# Swapping side chains on a nanobody against odorant-binding protein 13

The target is odorant-binding protein 13 from Ditrysia: MCWKQFLFIVFICGSHALSRQQLRKTGNIMKKSCMGKIKDVTEEQVAAATIGQFIEDKNVMCYLACIYQLSGLVKNGKFSYDAAIKQVDIMYPPDMKEAFKQSVTNCKGIADKYKDLCEVAFYITRCIYEDNPSNFVV

The starting nanobody, numbered sequentially along its chain, is: DVQLVESGGGLVQPGGSLRLSCAASESQIKRYVMAWYRQGPGEQRELVAVISYDGVTAYADSVKGRFTISRDNAKNMVYLLMSNLRPEDTAVYYCNRNSFGPWGQGTQVTVSS

Modelled complex:
């Protein structure tokens, strides 16, 4: 549909979704809020997580749990697979959705291995990264 | 398809207050993380505030301490209490289910002397 028109025609590929830049800005707001709530987590620890270096520290884990809550992945204090799949459909670009949903599916069993939401968030996140590191590419 | 109707905007002097409301017509908002976005003249739409299912919140730096997002799941409503308003807060404000789905018409907030 947007592949032709050497004539002077402007295609409007309207979208209700945010751009990648807008999603990064939204993510930064969540990051700052969750770092404020988890007072002992550091910028270095959070930065390491964004590049797949998951430091096994309770503050990092609870920081990720806070991000999960703001992203809509937690219902009644527990990780929700159905909510996670819906959030990928809502938030991710079309070219990333199916691979990311597959990684979520591959990693959902981790929620049953831990009682603590902080640990669930941490180990699911690490599993999703290890399953397909491209899930973390913006 | 869910329709979200924003209201409560208007013209207000700097330092003033407004409360924006967001009503959902068909879906129960309790199933969603809810957010307020705004779009100023010539700008991209950007997140102002977000509230999780369980009431965990986050705010853009530019509004932190002045705006409060809240939800009433029983009434199917989301609110944005805006205080100490500045001219820079002038924008169309939109309520949305975490940035996706159709955007409504929004509600205009104008902060001017």
């Amino acid at each position: 549909m947007c592949w032709k028109q050497f004539l002077f025609i402007v295609f409007i590929c309207g979208s209700h979704a945010l751009s990648r830049q807008q999603l990064r800005k939204t993510g930064n707001i969540m990051k700052k809020s969750c770092m404020g709530k988890i007072k002992d987590v550091t910028e270095e620890q959070v930065a390491a997580a964004t590049i797949g270096q998951f430091i096994e520290d309770k503050n990092v884990m609870c920081y990720l749990a806070c991000i999960y809550q703001l992203s809509g992945l937690v219902k009644n204090g527990k990780f929700s697979y159905d909510a996670a799949i819906k959030q990928v459909d809502i938030m991710y670009p079309p070219d990333m959705k199916e691979a990311f949903k597959q990684s979520v599916t591959n990693c959902k069993g981790i929620a049953d291995k831990y009682k603590d939401l902080c640990e669930v968030a941490f180990y699911i996140t690490r599993c999703i990264y290890e399953d397909n590191p491209s899930n973390f590419v913006v | 398809d869910v329709q979200l109707v924003e209201s409560g905007g208007g013209l207000v002097q700097p330092g003033g207050s407004l409360r924006l409301s967001c009503a959902a017509s068909e879906s129960q908002i309790k199933r969603y993380v809810m957010a307020w976005y705004r779009q100023g003249p010539g700008e991209q739409r950007e997140l102002v505030a977000v509230i999780s299912y369980d009431g965990v919140t986050a705010y853009a730096d530019s509004v932190k301490g002045r705006f409060t997002i809240s939800r009433d799941n029983a009434k199917n409503m989301v609110y944005l209490l805006m205080s100490n308003l500045r001219p820079e807060d002038t924008a169309v404000y939109y309520c949305n289910r975490n940035s996706f789905g159709p955007w409504g018409q929004g509600t205009q907030v104008t902060v001017s002397s």

All structures here are computed, and every verdict on binding comes from a prediction of the interface rather than a measurement.

## V33I+Y59H

In the starting design, our first baseline, the binder's V33 in CDR1 rests against target G72, while Y59 in CDR2 grazes target I29. The candidate ties with the baseline in silico, so neither swap is kept. Isoleucine adds contact with target S71, and histidine stays as peripheral as tyrosine. Small gains and losses elsewhere may cancel out.

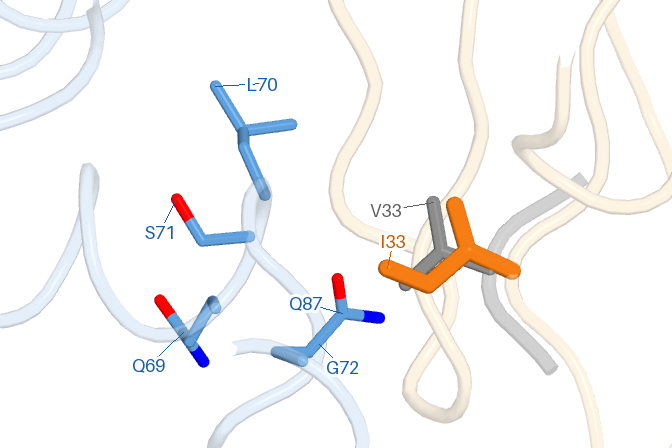
V33I near target L70, S71 and G72, with the old side chain in gray, the new one in orange and target residues in blue. The close-ups each come from a single predicted structure, whose polar contacts are dashed; only those that persist from model to model count as bonds in the text.

## P102R

The binder's P102, in CDR3, only brushes target H16. In silico, arginine performs about as well, and the baseline stands. The new side chain finds no lasting partner, which suggests this position lies outside the working interface.

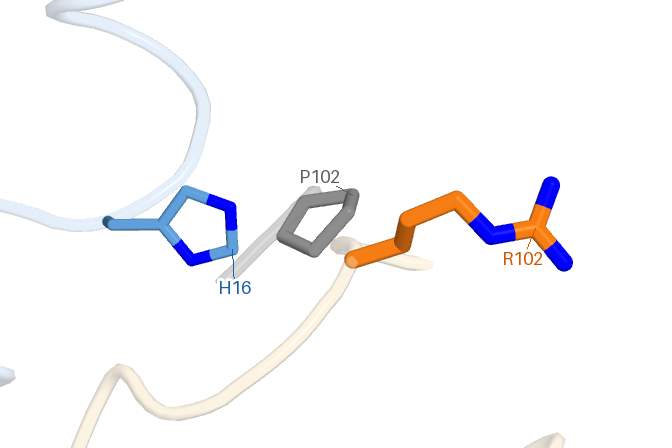
P102R beside target H16.

## A58T+G101F

Binder A58 in CDR2 sits against target L70, and G101 in CDR3 just reaches target H16. This pair underperforms badly in silico and is dropped. No reliable binding pose emerges. Both swaps replace a tiny residue with a bulkier one, so crowding is plausible at either site.

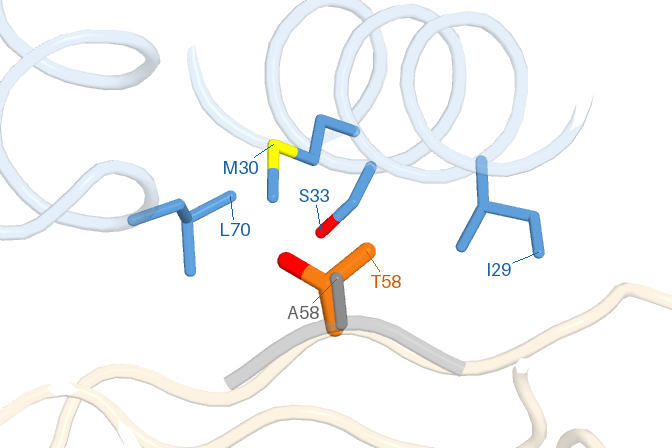
A58T overlaid on the baseline pose, near target I29, M30, S33 and L70.

## R31N+F100L

The binder's R31 in CDR1 skims target K75, while F100 in CDR3 lies against target A17, I90 and M91. The result is a draw in silico, and both residues stay as they were. Asparagine remains marginal, leucine keeps only I90, and binder Y53 loses its hydrogen bond to the target's G72 backbone. The contacts don't explain why these losses cost so little.

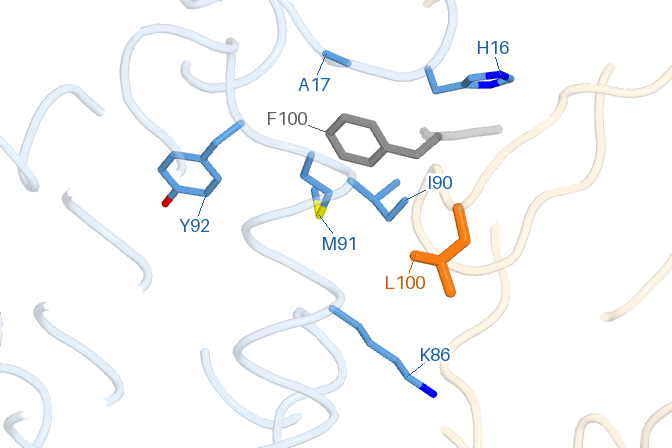
F100L near target A17, I90 and M91.

## A58L

This swap puts leucine in place of the binder alanine that meets target L70. The candidate underperforms the baseline by a wide margin in silico. Its placement on the target becomes uncertain. Leucine would seem a natural partner for another leucine, but the likely problem is space: a methyl group may be all that fits.

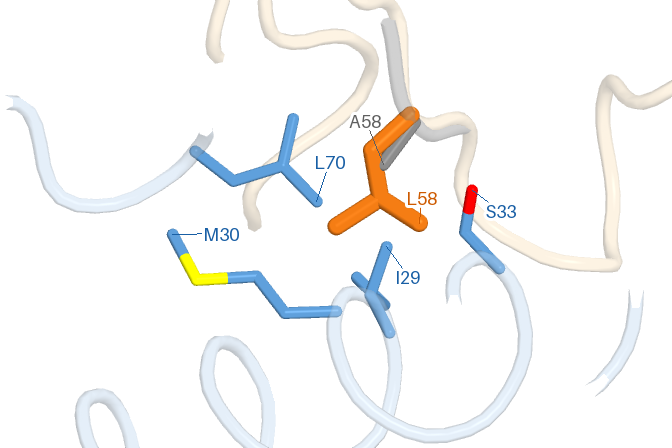
A58L overlaid on the baseline pose, near target I29, M30, S33 and L70.

## S52K

Binder S52, in CDR2, makes glancing contact with target Q69 and L70. With lysine here, the design severely underperforms in silico and is set aside. The model cannot settle on a pose. A long, charged side chain probably has nowhere to go this close to the target helix.

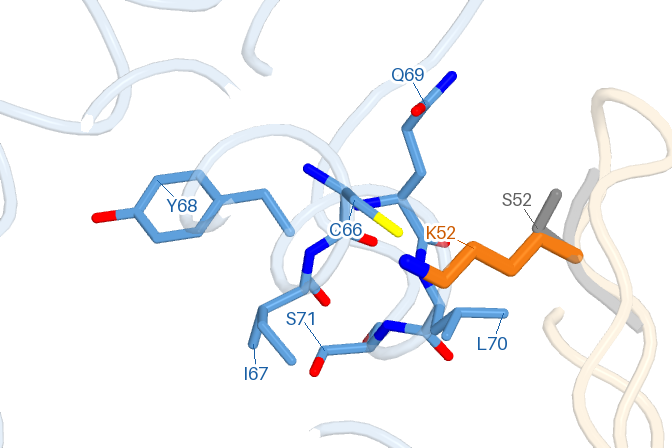
S52K overlaid on the baseline pose, near target Q69 and L70.

## V33N+S99K

The binder's V33 touches target G72, and S99 in CDR3 touches target L18. In silico the candidate underperforms sharply, leaving the baseline unchanged. There is no dependable pose to inspect. Lysine may be placing a charge against nonpolar surface, but its effect cannot be separated from the asparagine's.

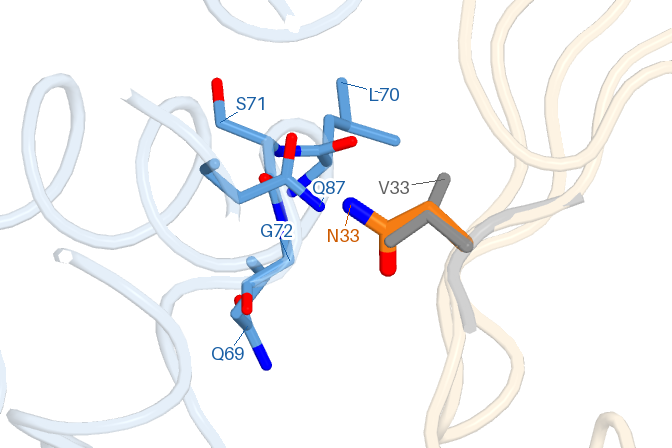
V33N overlaid on the baseline pose, near target L70, S71 and G72.

## V56L+S99F

Binder V56 in CDR2 nestles against target K37, Q69 and L70, while S99 contacts target L18. This candidate outperforms the starting design in silico and becomes the baseline. Leucine retains valine's partners and also reaches target C66. Phenylalanine trades L18 for target M30, S71 and M91, although binder Y53 gives up its hydrogen bond to G72.

Methionines are flexible and nonpolar, so they mold well around an aromatic ring. That is an appealing explanation, but either swap could be responsible.

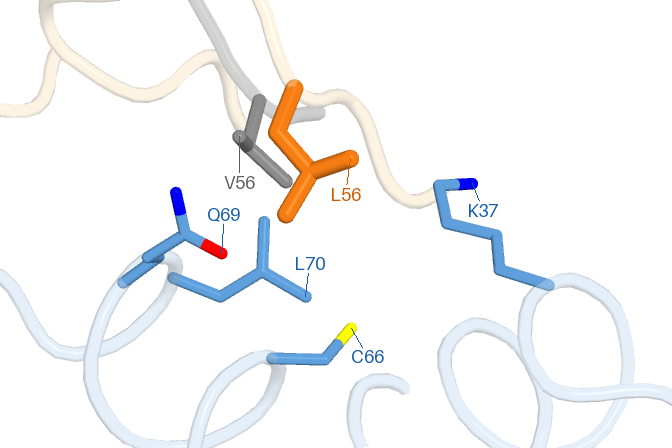
V56L among target K37, C66, Q69 and L70.

## N98Y+F100Y

In CDR3, binder N98 hydrogen-bonds to target Q87 through both side chain and backbone, and F100 now leans on target I90. The double tyrosine underperforms in silico and is not kept. Y98 meets target M30 but forfeits the bonds to Q87, while Y100 still touches I90. Binder L56 also slips off target C66. The lost hydrogen bonds are a likely cost, though the swaps are not tested apart.

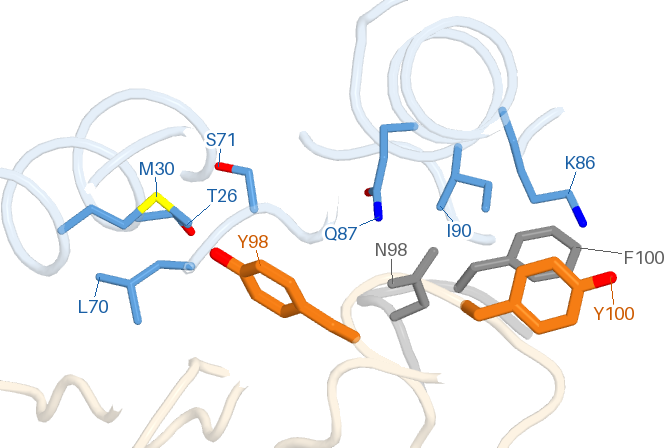
N98Y+F100Y near target M30, Q87 and I90.

## S52G+F100Y

Binder S52 is only just in reach of target Q69, and F100 rests on target I90. In silico, the pair outperforms the baseline and takes its place. The nanobody shifts, with G52 grazing target L70 and Y100 lying along target K86, Q87 and I90. Binder D54 exchanges a hydrogen bond to target Q69 for a salt bridge with K37. Binder V33 gains L70, N98 bonds to the target's G72 backbone, and L56 loses C66 and Q69.

Glycine may give CDR2 room to resettle, while tyrosine's ring and hydroxyl suit a partly polar helix face. The credit belongs to the pair.

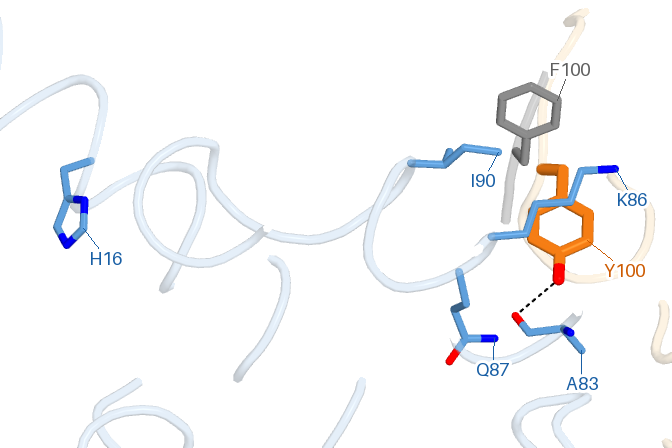
F100Y beside target A83, K86, Q87 and I90.

## N98L+Y100G

The binder's N98 now hydrogen-bonds to the backbone of target G72, and Y100 covers target K86, Q87 and I90. The baseline stays, as this candidate underperforms it in silico. The pose moves, both new residues make only faint contact, and the salt bridge from binder D54 to target K37 disappears. Removing a hydrogen bond and a ring together probably leaves CDR3 with too little grip.

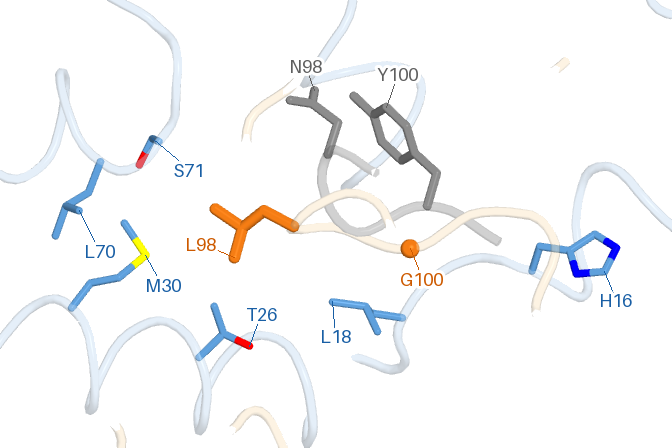
N98L+Y100G near target H16, L18, M30 and L70, with the old binder overlaid on the new pose.

## Y100R

Arginine replaces the binder tyrosine that spans target K86, Q87 and I90. It underperforms heavily in silico and is discarded. No convincing pose is found. A positive charge may be unwelcome beside K86, and a flexible chain is probably a poor substitute for a ring against I90.

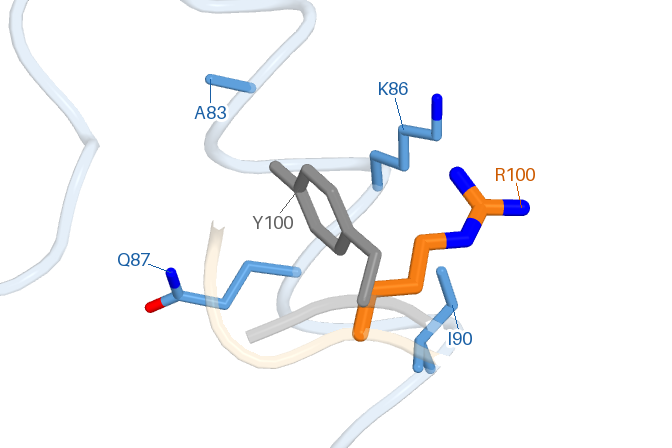
Y100R overlaid on the baseline pose, near target K86, Q87 and I90.

## Y100L

The same binder tyrosine, lying along target K86, Q87 and I90, becomes leucine. Measured against the baseline in silico, this candidate underperforms by a long way. Leucine holds only I90, and the binder loses both D54's salt bridge to target K37 and N98's bond to target G72.

Leucine was tolerated here in R31N+F100L, but that was a different background. The shifted pose seems to depend on tyrosine's broader reach.

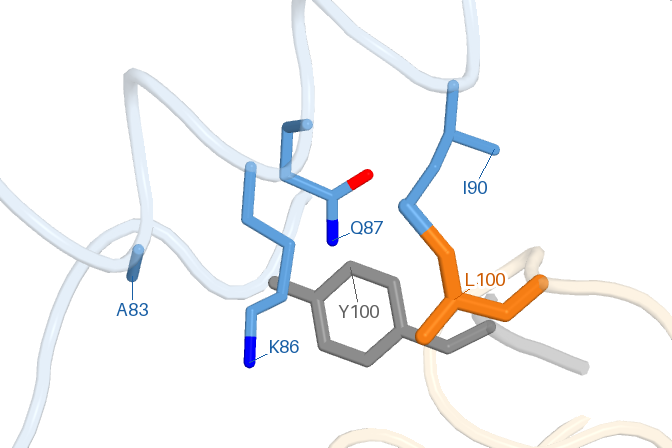
Y100L near target K86, Q87 and I90.

## L56V+Y100S

Binder L56 contacts target K37 and L70, and Y100 contacts target K86, Q87 and I90. These smaller side chains underperform in silico and are not carried forward. In a shifted pose, valine keeps only L70, while serine touches I90 and bonds to the backbone of target H16. Binder D54's salt bridge is gone. The new hydrogen bond apparently cannot make up for what is lost.

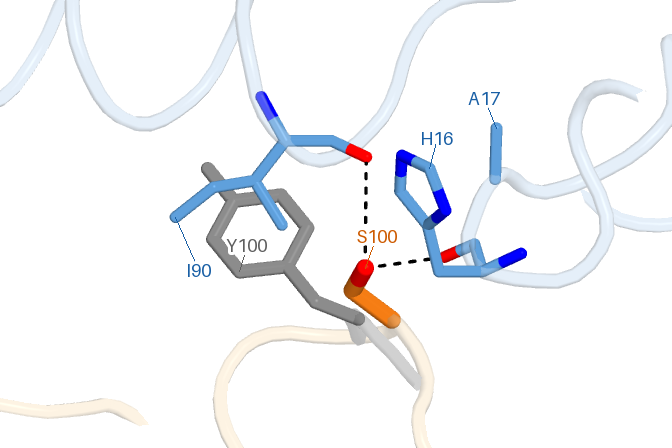
Y100S near target H16, A17 and I90, with the old binder overlaid on the new pose.

## A58W

In the current baseline, binder A58 sits against target I29. Tryptophan underperforms drastically in silico, so alanine remains. Once again there is no trustworthy pose. Together with A58L, this points to a tight spot between target I29 and L70 that cannot take a large side chain.

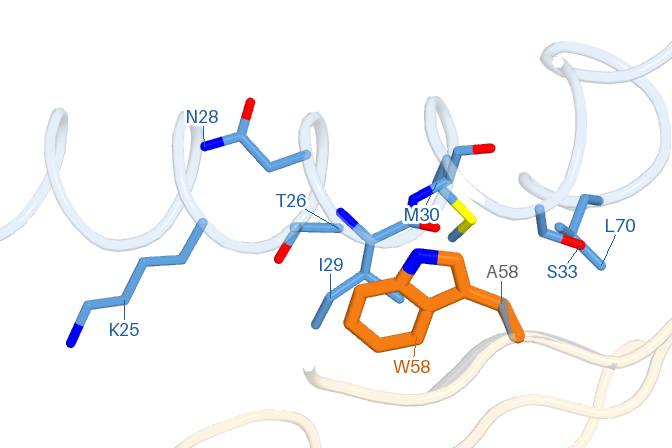
A58W overlaid on the baseline pose, near target I29, M30, S33 and L70.

## G52P+L56V

Within CDR2, binder G52 brushes target L70, and L56 presses on target K37 and L70. The combination greatly underperforms in silico and is dropped. Proline contacts target Q69 and L70, but valine retains only K37. The pose shifts, breaking binder D54's salt bridge and pulling V33 off target L70 and G72. Proline's rigid ring may distort the loop or prop it away, although valine could contribute too.

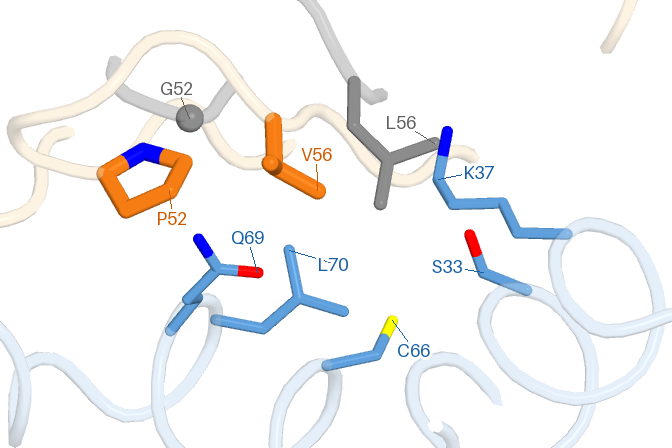
L56V+G52P near target K37, Q69 and L70.

## A58T+F99I

Binder A58 meets target I29, while F99 is tucked against target M30, S71 and M91. In silico, this candidate underperforms the baseline steeply and is rejected. The prediction yields no firm pose. Threonine may crowd position 58, as other larger residues seem to, and isoleucine may fill the methionine patch less well than a ring. Either could suffice.

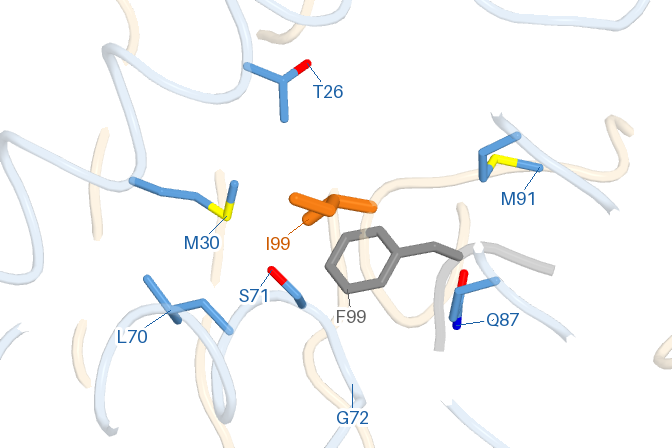
F99I overlaid on the baseline pose, near target M30, S71 and M91.

## V33S

The binder's V33 lies against target L70 and G72. Serine outperforms it in silico, and the swap is kept. The new hydroxyl hydrogen-bonds to the backbone of target Q69 and L70. Elsewhere, binder framework residues Y37 and W103 gain contact with target M91, and R45 bonds to target H16.

These target residues lie near the end of a helix, where backbone carbonyls often lack partners. A short hydroxyl side chain can plausibly satisfy them, which valine and isoleucine cannot. Asparagine is polar but bulkier, and was only tried alongside S99K.

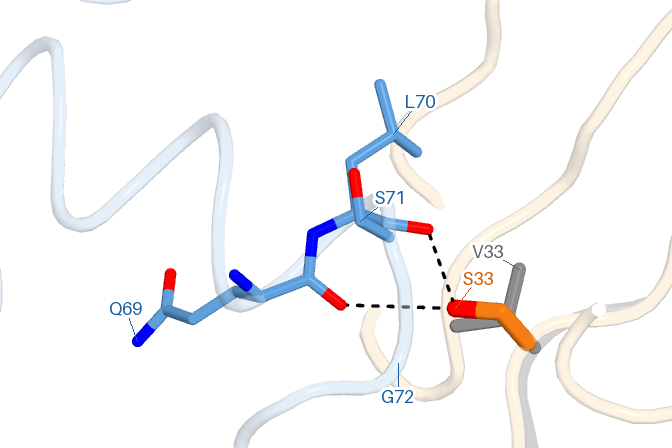
V33S beside target Q69, L70, S71 and G72.

## The resulting design

The best design carries V33S+S52G+V56L+S99F+F100Y. It far outperforms the starting nanobody in silico, and its interface is predicted with confidence.

Its sequence is: DVQLVESGGGLVQPGGSLRLSCAASESQIKRYSMAWYRQGPGEQRELVAVIGYDGLTAYADSVKGRFTISRDNAKNMVYLLMSNLRPEDTAVYYCNRNFYGPWGQGTQVTVSS

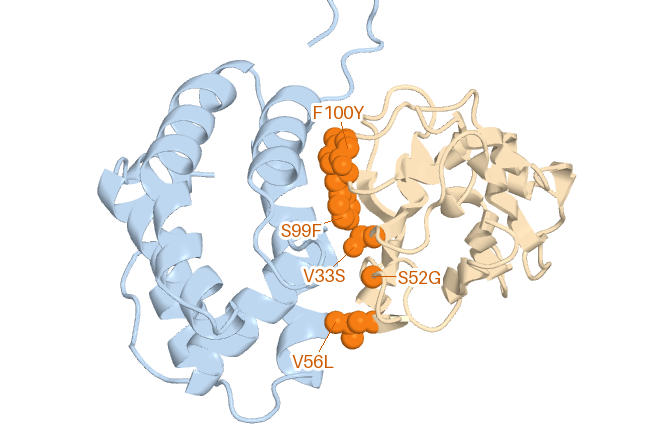
The whole final complex, with the target in pale blue, the binder in pale orange and the changed side chains as orange spheres.

## What this target wants

In CDR3, the predictions favor aromatic rings: phenylalanine at binder position 99 against target M30, S71 and Q87, and tyrosine at 100 along target A83, K86, Q87 and I90. The evidence is firmer for tyrosine, since single swaps to leucine or arginine are very costly. Next door, binder N98 supplies hydrogen bonds to target G72 and Q87.

Around target L70 and I29, the models favor small residues: serine at binder position 33 to bond with the target backbone, alanine at 58, and probably glycine at 52. Binder V50 and L56 provide nonpolar cover for L70, while L47 and A60 do the same for I29.

Charge is favored where it has a partner, as with binder D54 opposite target K37 and binder D61 opposite target K32. The framework matters in the modelled interface too, with binder Y37 and W103 against target M91.

The predictions argue against enlarging binder position 58, putting lysine at 52, or giving up the ring at 100 in this pose. Proline at 52, lysine at 99 and replacements for N98 also look risky, though each was tried only alongside another swap.